# Nanobody mutants against a Giardia cyclin

The target is cyclin from Giardia intestinalis.

Target sequence: MSLKKVSLVAQQTLGYVAIFAAQVSGELDPMSMYGYFLNLVLRSRCELHIFVYASCVAYNVFCIWTGQLSALHVRRIFLAALSLSYNLLSDTGAEASAWAGVADDSLSETELARLQQWVLSVTGWNIHLLSSDIDRIWASILKGRSISPSAPLSC

Starting nanobody sequence: DVQLVESGGGLVQAGGSLRLSCAASGFLLSNEVVYWGRQAPGKGREWVSGIFPGGNLTAYASSVKGRFTISRDNAKNTLYLQMNNLKPEDTALYYCAKYDVTDDDAPEYWGQGTQVTVSS

Here is the predicted structure of the unmutated complex.
């Protein structure tokens, strides 16, 4: 898959989220996060607004969770948030087996389901974001930041 | 064929400046995730700075932020790294790379690199 299959706006969006995710995980190199998110979007075929929504769900998880998160944990939280958001916002759902394969790692259907339940539990089963919530959270994600391993999130 | 050719390295005193260039062929820089890395003697490769496709969004390693500036000239298909206030710890082989985000592998192409040596 080439970058030609996503719009310029999508490419920019993925860049902002990659920097944000790298900062959360303490990853110094946001380029691998960008690659992961591009593959998620391409393989899931989700619309960009669903990816933005999922990023806001993930943001709320990271604001609440105070433990250290590895790059793998951050990626999997985004996958869980994306699958939950897709099922919430899409006219048609996607099967759990399809989502388990989207990340191109060895995450089973059972592991994904547990991760989804964990995301719901952390957020207090509140993933129905209002437009004002999305605007507020997305503005926070769009703020330019240096990549720093210990920079705290602003909630 | 994809090619990346770095130039602009050299010997410079601490506090000095250099501008590195990376001439790309076989692909458009504007369509790819491209970055500068470096490798100091006896050390592993270190990511330095990257520029994302679809605009001018850039990112920097904390050790170089405020001193280095990455840029791209789409008409010349050339990536640049302006390095200011150079320090001896910046001494390394600097290379540019194209990150292939649509395959399941690490960046497919690395340039040969250009040596930067900063004397104290």
């Amino acid at each position: 898959m080439s970058l030609k299959k996503v719009s310029l706006v999508a490419q920019q969006t993925l860049g902002y989220v990659a920097i944000f995710a790298a900062q959360v995980s303490g990853e110094l190199d946001p380029m691998s996060m960008y690659g992961y998110f591009l593959n998620l979007v391409l393989r899931s075929r989700c619309e960009l607004h669903i990816f933005v929504y999922a990023s806001c769900v993930a943001y709320n998880v990271f604001c609440i969770w105070t433990g250290q998160l590895s790059a793998l944990h951050v990626r999997r939280i985004f996958l869980a948030a994306l699958s939950l958001s897709y099922n919430l916002l899409s006219d048609t759902g996607a099967e759990a087996s399809a989502w388990a394969g989207v990340a191109d790692d060895s995450l089973s259907e059972t592991e994904l389901a547990r991760l989804q339940q964990w995301v719901l539990s952390v957020t207090g089963w509140n993933i129905h974001l209002l437009s004002s919530d999305i605007d507020r959270i997305w503005a926070s994600i769009l703020k330019g930041r240096s990549i720093s391993p210990s920079a705290p999130l602003s909630c | 064929d994809v090619q990346l050719v770095e130039s602009g390295g050299g010997l410079v005193q601490a506090g000095g400046s250099l501008r590195l260039s990376c001439a790309a062929s076989g692909f458009l820089l504007s369509n790819e995730v491209v970055y500068w890395g470096r490798q100091a003697p006896g050390k592993g490769r270190e990511w330095v700075s990257g520029i994302f496709p679809g605009g001018n969004l850039t990112a920097y390693a904390s050790s170089v932020k405020g001193r280095f500036t990455i840029s791209r000239d789409n008409a010349k298909n050339t990536l640049y790294l302006q390095m200011n206030n150079l320090k001896p710890e910046d001494t390394a082989l600097y290379y540019c790379a194209k990150y292939d985000v649509t395959d399941d592998d690490a960046p497919e192409y690395w340039g040969q690199g250009t040596q930067v040596t900063v004397s104290s």

Every structure and outcome here comes from computer prediction, not from an assay.

## CDR3 and the contacts around target Met31

What happens when the binder's Asp105 (numbered sequentially along the chain), a CDR3 residue with no stable target contact, becomes Tyr? The mutant is predicted to bind better and becomes the template, the best design so far, on which further mutations are made and judged. Tyr105 lies against target Arg43, and the binder shifts, bringing its Tyr35 onto target Met31. The ring probably offers a packing surface that the short Asp lacks.

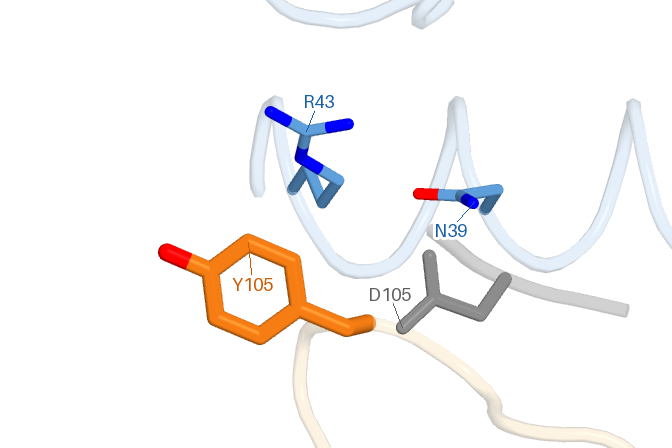
Asp105 to Tyr, with the old side chain gray, the new one orange and target Asn39 and Arg43 blue. Here and below, any dashes link polar atoms that lie close in one sampled model; the text follows the consensus of the predictions, so the two can differ.

How does Tyr35 to Phe fare, given that this CDR1 ring rests on target Met31? Computed binding goes down. The pose moves and Phe35 finds no lasting contact, which suggests that the hydroxyl helps seat the ring.

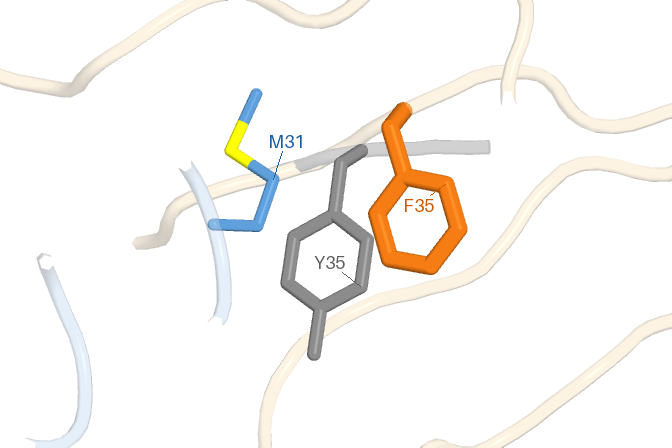
Tyr35 to Phe, with target Met31.

What follows from Phe52 to Ser with Tyr99 to Phe? In CDR2, Phe52 covers target Gly15 and Ile19, while Tyr99 in CDR3 meets target Met31, Tyr34, Gly35 and Leu38. The predicted loss is large, and the mutant cannot be placed reliably. Removing the ring at 52 or the hydroxyl at 99 could be responsible.

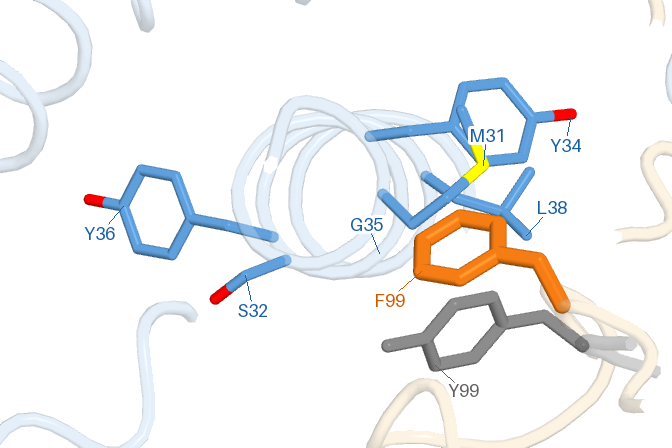
Tyr99 to Phe, drawn with target Met31, Tyr34, Gly35 and Leu38.

What does Asp104 to Glu do to a binder whose Asp104 forms a salt bridge with target Arg45? It is expected to reduce affinity sharply, and no dependable pose emerges. Since the charge is retained, the extra length may be the difficulty.

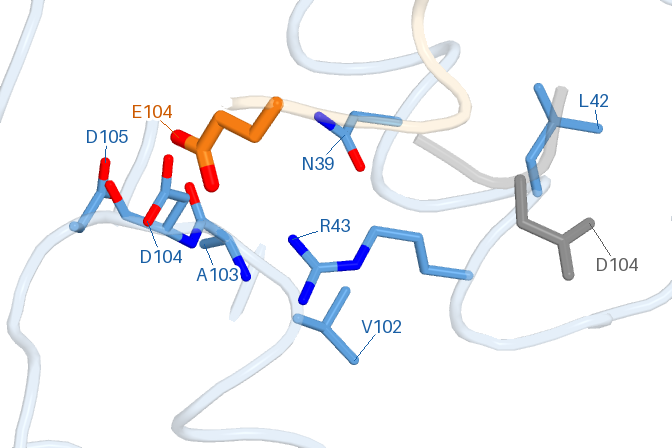
Asp104 to Glu, drawn with target Asn39, Leu42 and Arg43.

And Asp103 to Leu with Asp104 to Trp, where Asp103 grazes target Leu42 and Asp104 pairs with target Arg45? This mutant is predicted to bind worse. In a shifted pose, Leu103 has no stable partner, while Trp104 meets target Tyr36, Asn39, Ala103 and Asp104 and hydrogen-bonds to the backbone of that alanine. These contacts apparently do not repay the loss of the salt bridge and of a bond to target Gln11.

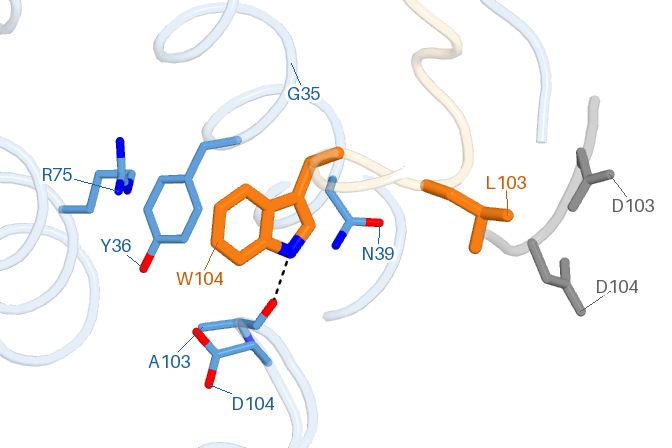
Asp103 to Leu and Asp104 to Trp, with target Tyr36, Asn39, Ala103 and Asp104.

## CDR1 and the target's N-terminal region

What comes of Asn31 to Thr with Asp100 to Leu? The backbone of Asn31 hydrogen-bonds to target Gln11, and Asp100 only brushes target Leu42. Computed binding goes up, and both mutations enter the template. Thr31 keeps the bond and Leu100 settles against target Leu3, while the binder's Val101 and Ala106 gain backbone hydrogen bonds to target Lys4 and Asn39, respectively. A nonpolar side chain plausibly suits target Leu3, though neither mutation can be credited alone.

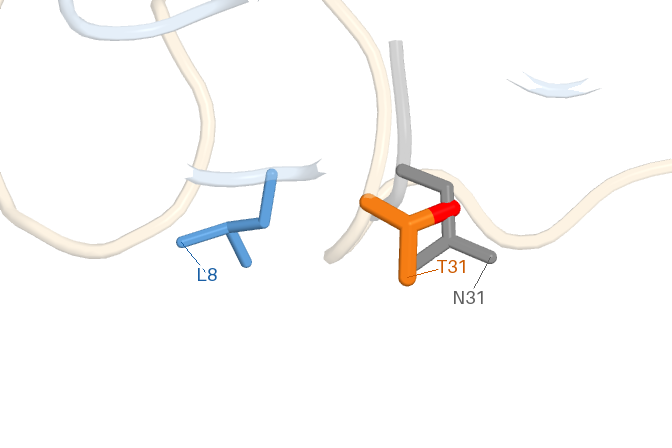
Asn31 to Thr, with target Leu8.

How does the binder respond to Tyr35 to Arg and Thr102 to Ile, at residues touching target Met31 and Met1, respectively? The pair is predicted to impair binding severely. Ile102 stays on target Met1 and Arg35 forms a salt bridge with target Asp29, but the binder moves and loses its CDR1 backbone bonds to target Gln11. The new charge pair may draw it out of a better position.

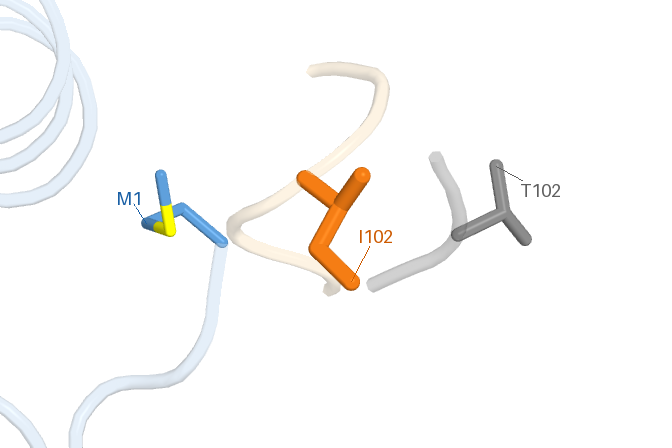
Thr102 to Ile, with target Met1.

What about Val33 to Tyr with Tyr99 to His? Val33 sits against target Gln11 and Tyr34, its backbone bonded to the former. Tyr99 hydrogen-bonds to the backbone of target Met31 and lies along target Tyr34, Gly35 and Leu38. Computed binding falls steeply, leaving no trustworthy pose. Crowding at 33 and shorter reach at 99 are both possible causes.

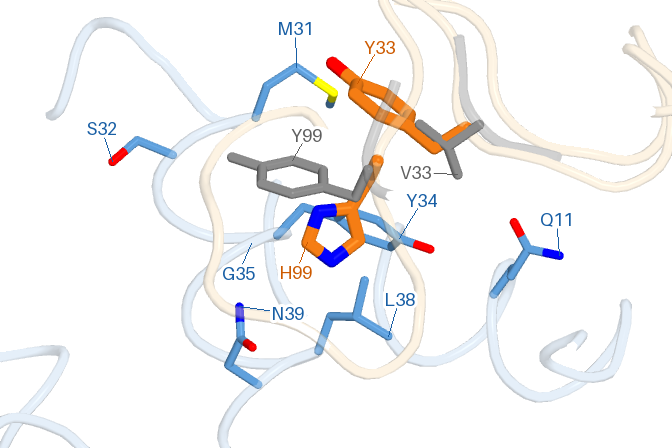
Val33 to Tyr and Tyr99 to His, drawn with target Gln11, Met31, Tyr34 and Leu38.

## Along the target helix from Met31 to Arg43

Where do Tyr35 to Ala and Asp104 to Trp lead? In this template, Tyr35 rests on target Met31 and Asp104 merely skims target Leu42 and Arg43. The result is a predicted loss. Ala35 hardly reaches target Met31, Trp104 lies on target Arg75, and the shifted binder gives up backbone bonds to target Gln11 and Gln12. Losing the ring at 35 or adding bulk at 104 could displace it.

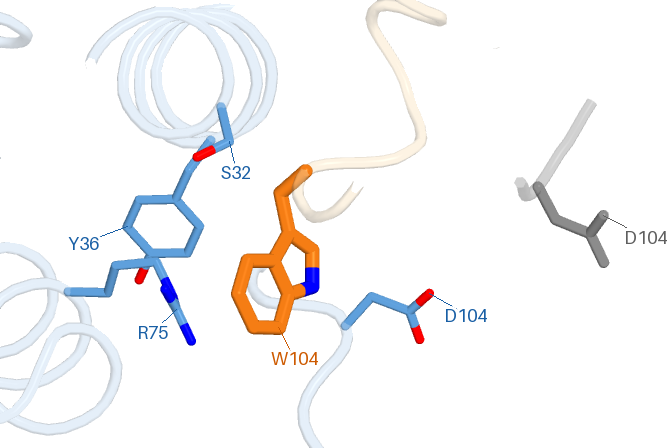
Asp104 to Trp, with target Ser32, Tyr36, Arg75 and Asp104.

What is the effect of Phe52 to Ile with Tyr99 to Arg? Phe52 now contacts target Gly15, Met31 and Tyr34, and Tyr99 spans the target helix from Met31 to Leu38. The mutant is predicted to bind far worse and has no reliable pose. A branched side chain and a flexible, charged one may be poor substitutes for flat rings on this largely nonpolar surface.

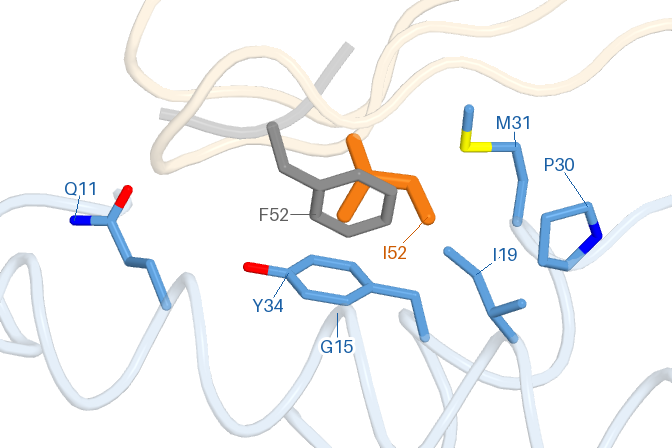
Phe52 to Ile, with target Gly15, Ile19, Met31 and Tyr34.

How does Tyr99 to Phe fare alongside Tyr105 to Asp? Tyr99 bonds to the backbone of target Met31, while Tyr105 lightly touches target Asn39, Leu42 and Arg43. Expected affinity drops a long way. Phe99 still meets target Met31, Tyr34 and Gly35 but cannot make the hydrogen bond, and Asp105 has no lasting contact. The pose shifts, breaking bonds to target Gln11 and Lys4. Both mutations may contribute, since one removes a bonding hydroxyl and the other reverses an earlier predicted gain.

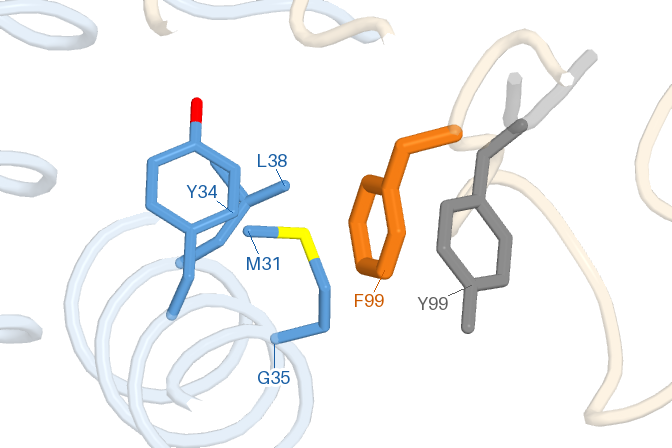
Tyr99 to Phe, with target Met31, Tyr34, Gly35 and Leu38.

What if Tyr35 to Val joins Tyr105 to Glu, replacing one ring on target Met31 and another near target Asn39, Leu42 and Arg43? A large predicted loss follows. With no credible pose, contacts cannot explain it, although it agrees with the single mutants that favor Tyr at each position.

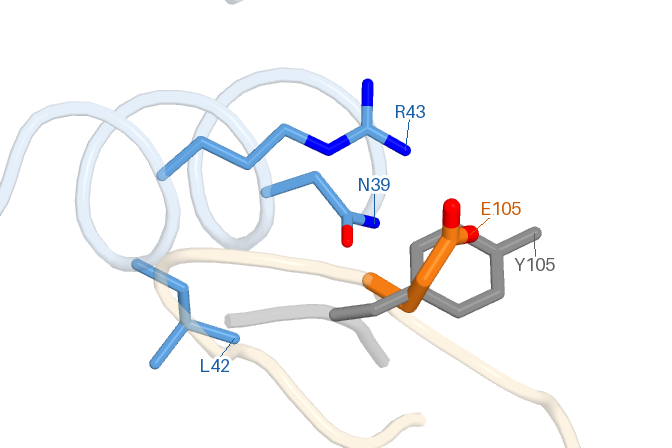
Tyr105 to Glu, drawn with target Asn39, Leu42 and Arg43.

## Around target Gln11, Tyr34 and Leu38

What do Val33 to Thr and Pro107 to Thr bring? Val33 lies against target Gln11 and Tyr34, whereas Pro107 has no stable target contact. The pair is predicted to improve binding, and this mutant becomes the template. Thr33 keeps the backbone bond to target Gln11 and adds hydrogen bonds to target Gln11 and Tyr34, while the binder's Asp104 regains its salt bridge with target Arg45. Thr offers a hydroxyl in a Val-sized shape, which likely suits these polar neighbors. Thr107 remains without a steady partner, but an indirect contribution cannot be excluded.

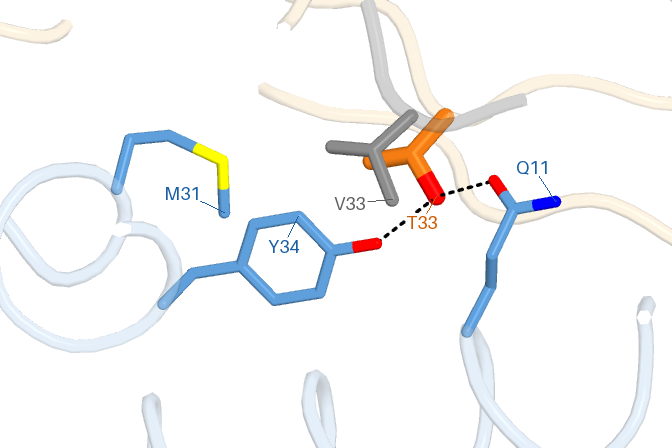
Val33 to Thr, with target Gln11, Met31 and Tyr34.

How do Asp103 to Gly and Ala106 to Lys compare with this template? The backbone of Asp103 bonds to target Arg45, and Ala106 touches target Leu38 while its backbone bonds to target Asn39. Computed binding goes far down. Neither new residue holds a contact, and the binder shifts, losing backbone bonds to target Gln11. Gly may loosen CDR3, and a long, charged Lys may fit poorly beside target Leu38.

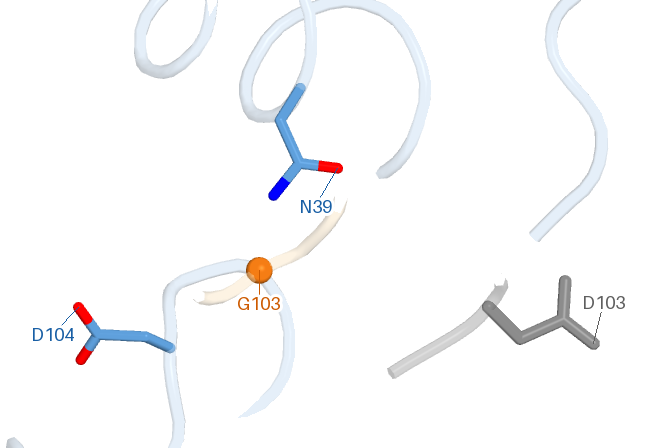
Asp103 to Gly, with target Asn39 and Asp104.

What happens with Thr102 to Ile and Ala106 to Ile? Thr102 grazes target Ser2, Leu3, Lys4 and Leu42, and Ala106 engages target Leu38 and Asn39. Predicted binding is about the same, so the template stays. Ile102 meets target Met1, and Ile106 lies against target Gly35, Leu38 and Asn39 without the former backbone bond. The binder's Asp103 trades its bond to target Arg45 for bonds to target Ser2, so gains and losses seem to cancel.

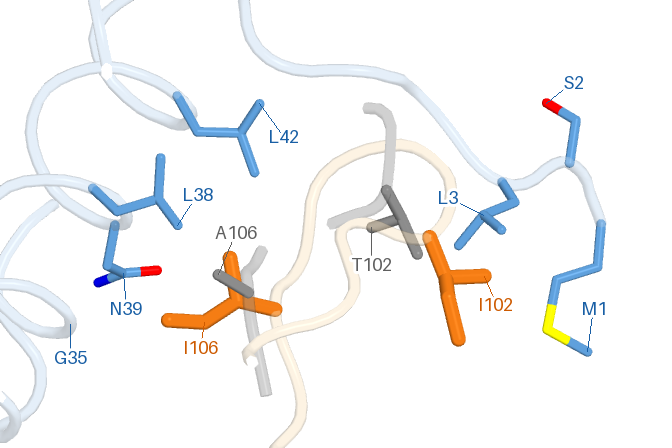
Thr102 to Ile and Ala106 to Ile, with target Met1, Ser2, Gly35, Leu38 and Asn39.

What does Tyr99 to Leu do alone, given that Tyr99 bonds to target Met31 and covers target Tyr34, Gly35 and Leu38? It is expected to reduce affinity. Leu99 retains only the contact with target Tyr34, suggesting that nonpolar character cannot replace the ring's breadth and its hydroxyl.

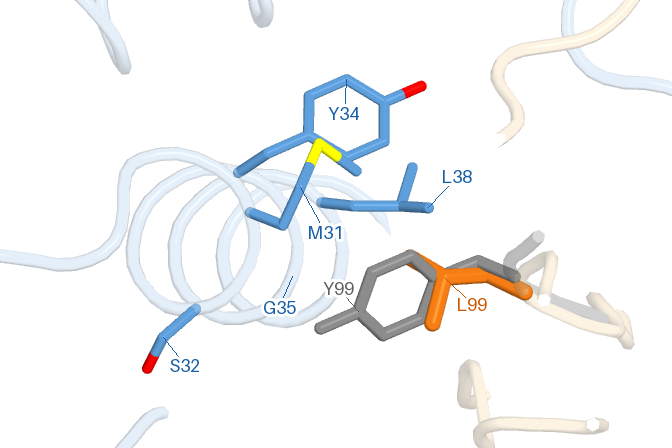
Tyr99 to Leu, with target Met31, Tyr34, Gly35 and Leu38.

## The whole interface

The best design carries Asn31 to Thr, Val33 to Thr, Asp100 to Leu, Asp105 to Tyr and Pro107 to Thr. It is predicted to bind far better than the start, with a confidently modelled interface.

Final nanobody sequence: DVQLVESGGGLVQAGGSLRLSCAASGFLLSTETVYWGRQAPGKGREWVSGIFPGGNLTAYASSVKGRFTISRDNAKNTLYLQMNNLKPEDTALYYCAKYLVTDDYATEYWGQGTQVTVSS

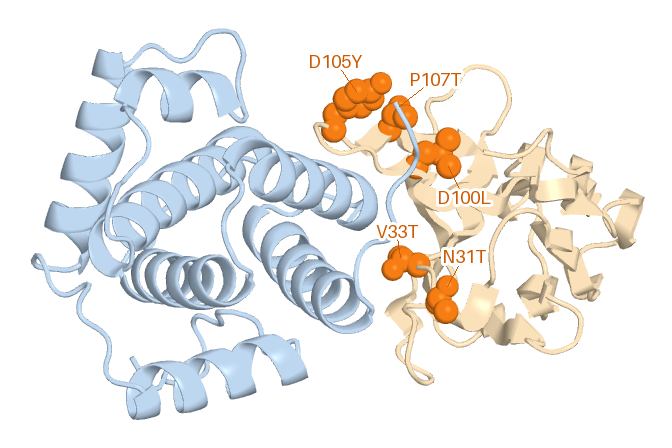
The final complex, with the target pale blue, the binder pale orange and side chains that differ from the start as orange spheres.

The predictions favor a binder with an aromatic center: Tyr35 on target Met31, Phe52 across target Gly15, Ile19, Met31 and Tyr34, and Tyr99 along the target helix, bonded to the backbone of target Met31. Single mutants support both tyrosines, whereas Phe52 changes only in pairs. The binder's framework Trp47 covers target Asp29 to Met31 but is untested.

Around that center, they favor small polar residues at binder positions 31 and 33, where Thr bonds to target Gln11. In CDR3, they favor nonpolar Leu100 and Val101 against the target's N-terminal stretch, Asp103 and Asp104 by target Arg45, Tyr over an acid at 105, and Ala or Ile at 106 beside target Leu38.

They disfavor replacing the central rings or enlarging the binder's Asp104, even to Glu. On the evidence of paired mutations only, they also disfavor bulk at 33, Gly at 103 and Lys at 106. New contacts that come at the cost of the CDR1 backbone bonds to target Gln11 consistently accompany a predicted loss.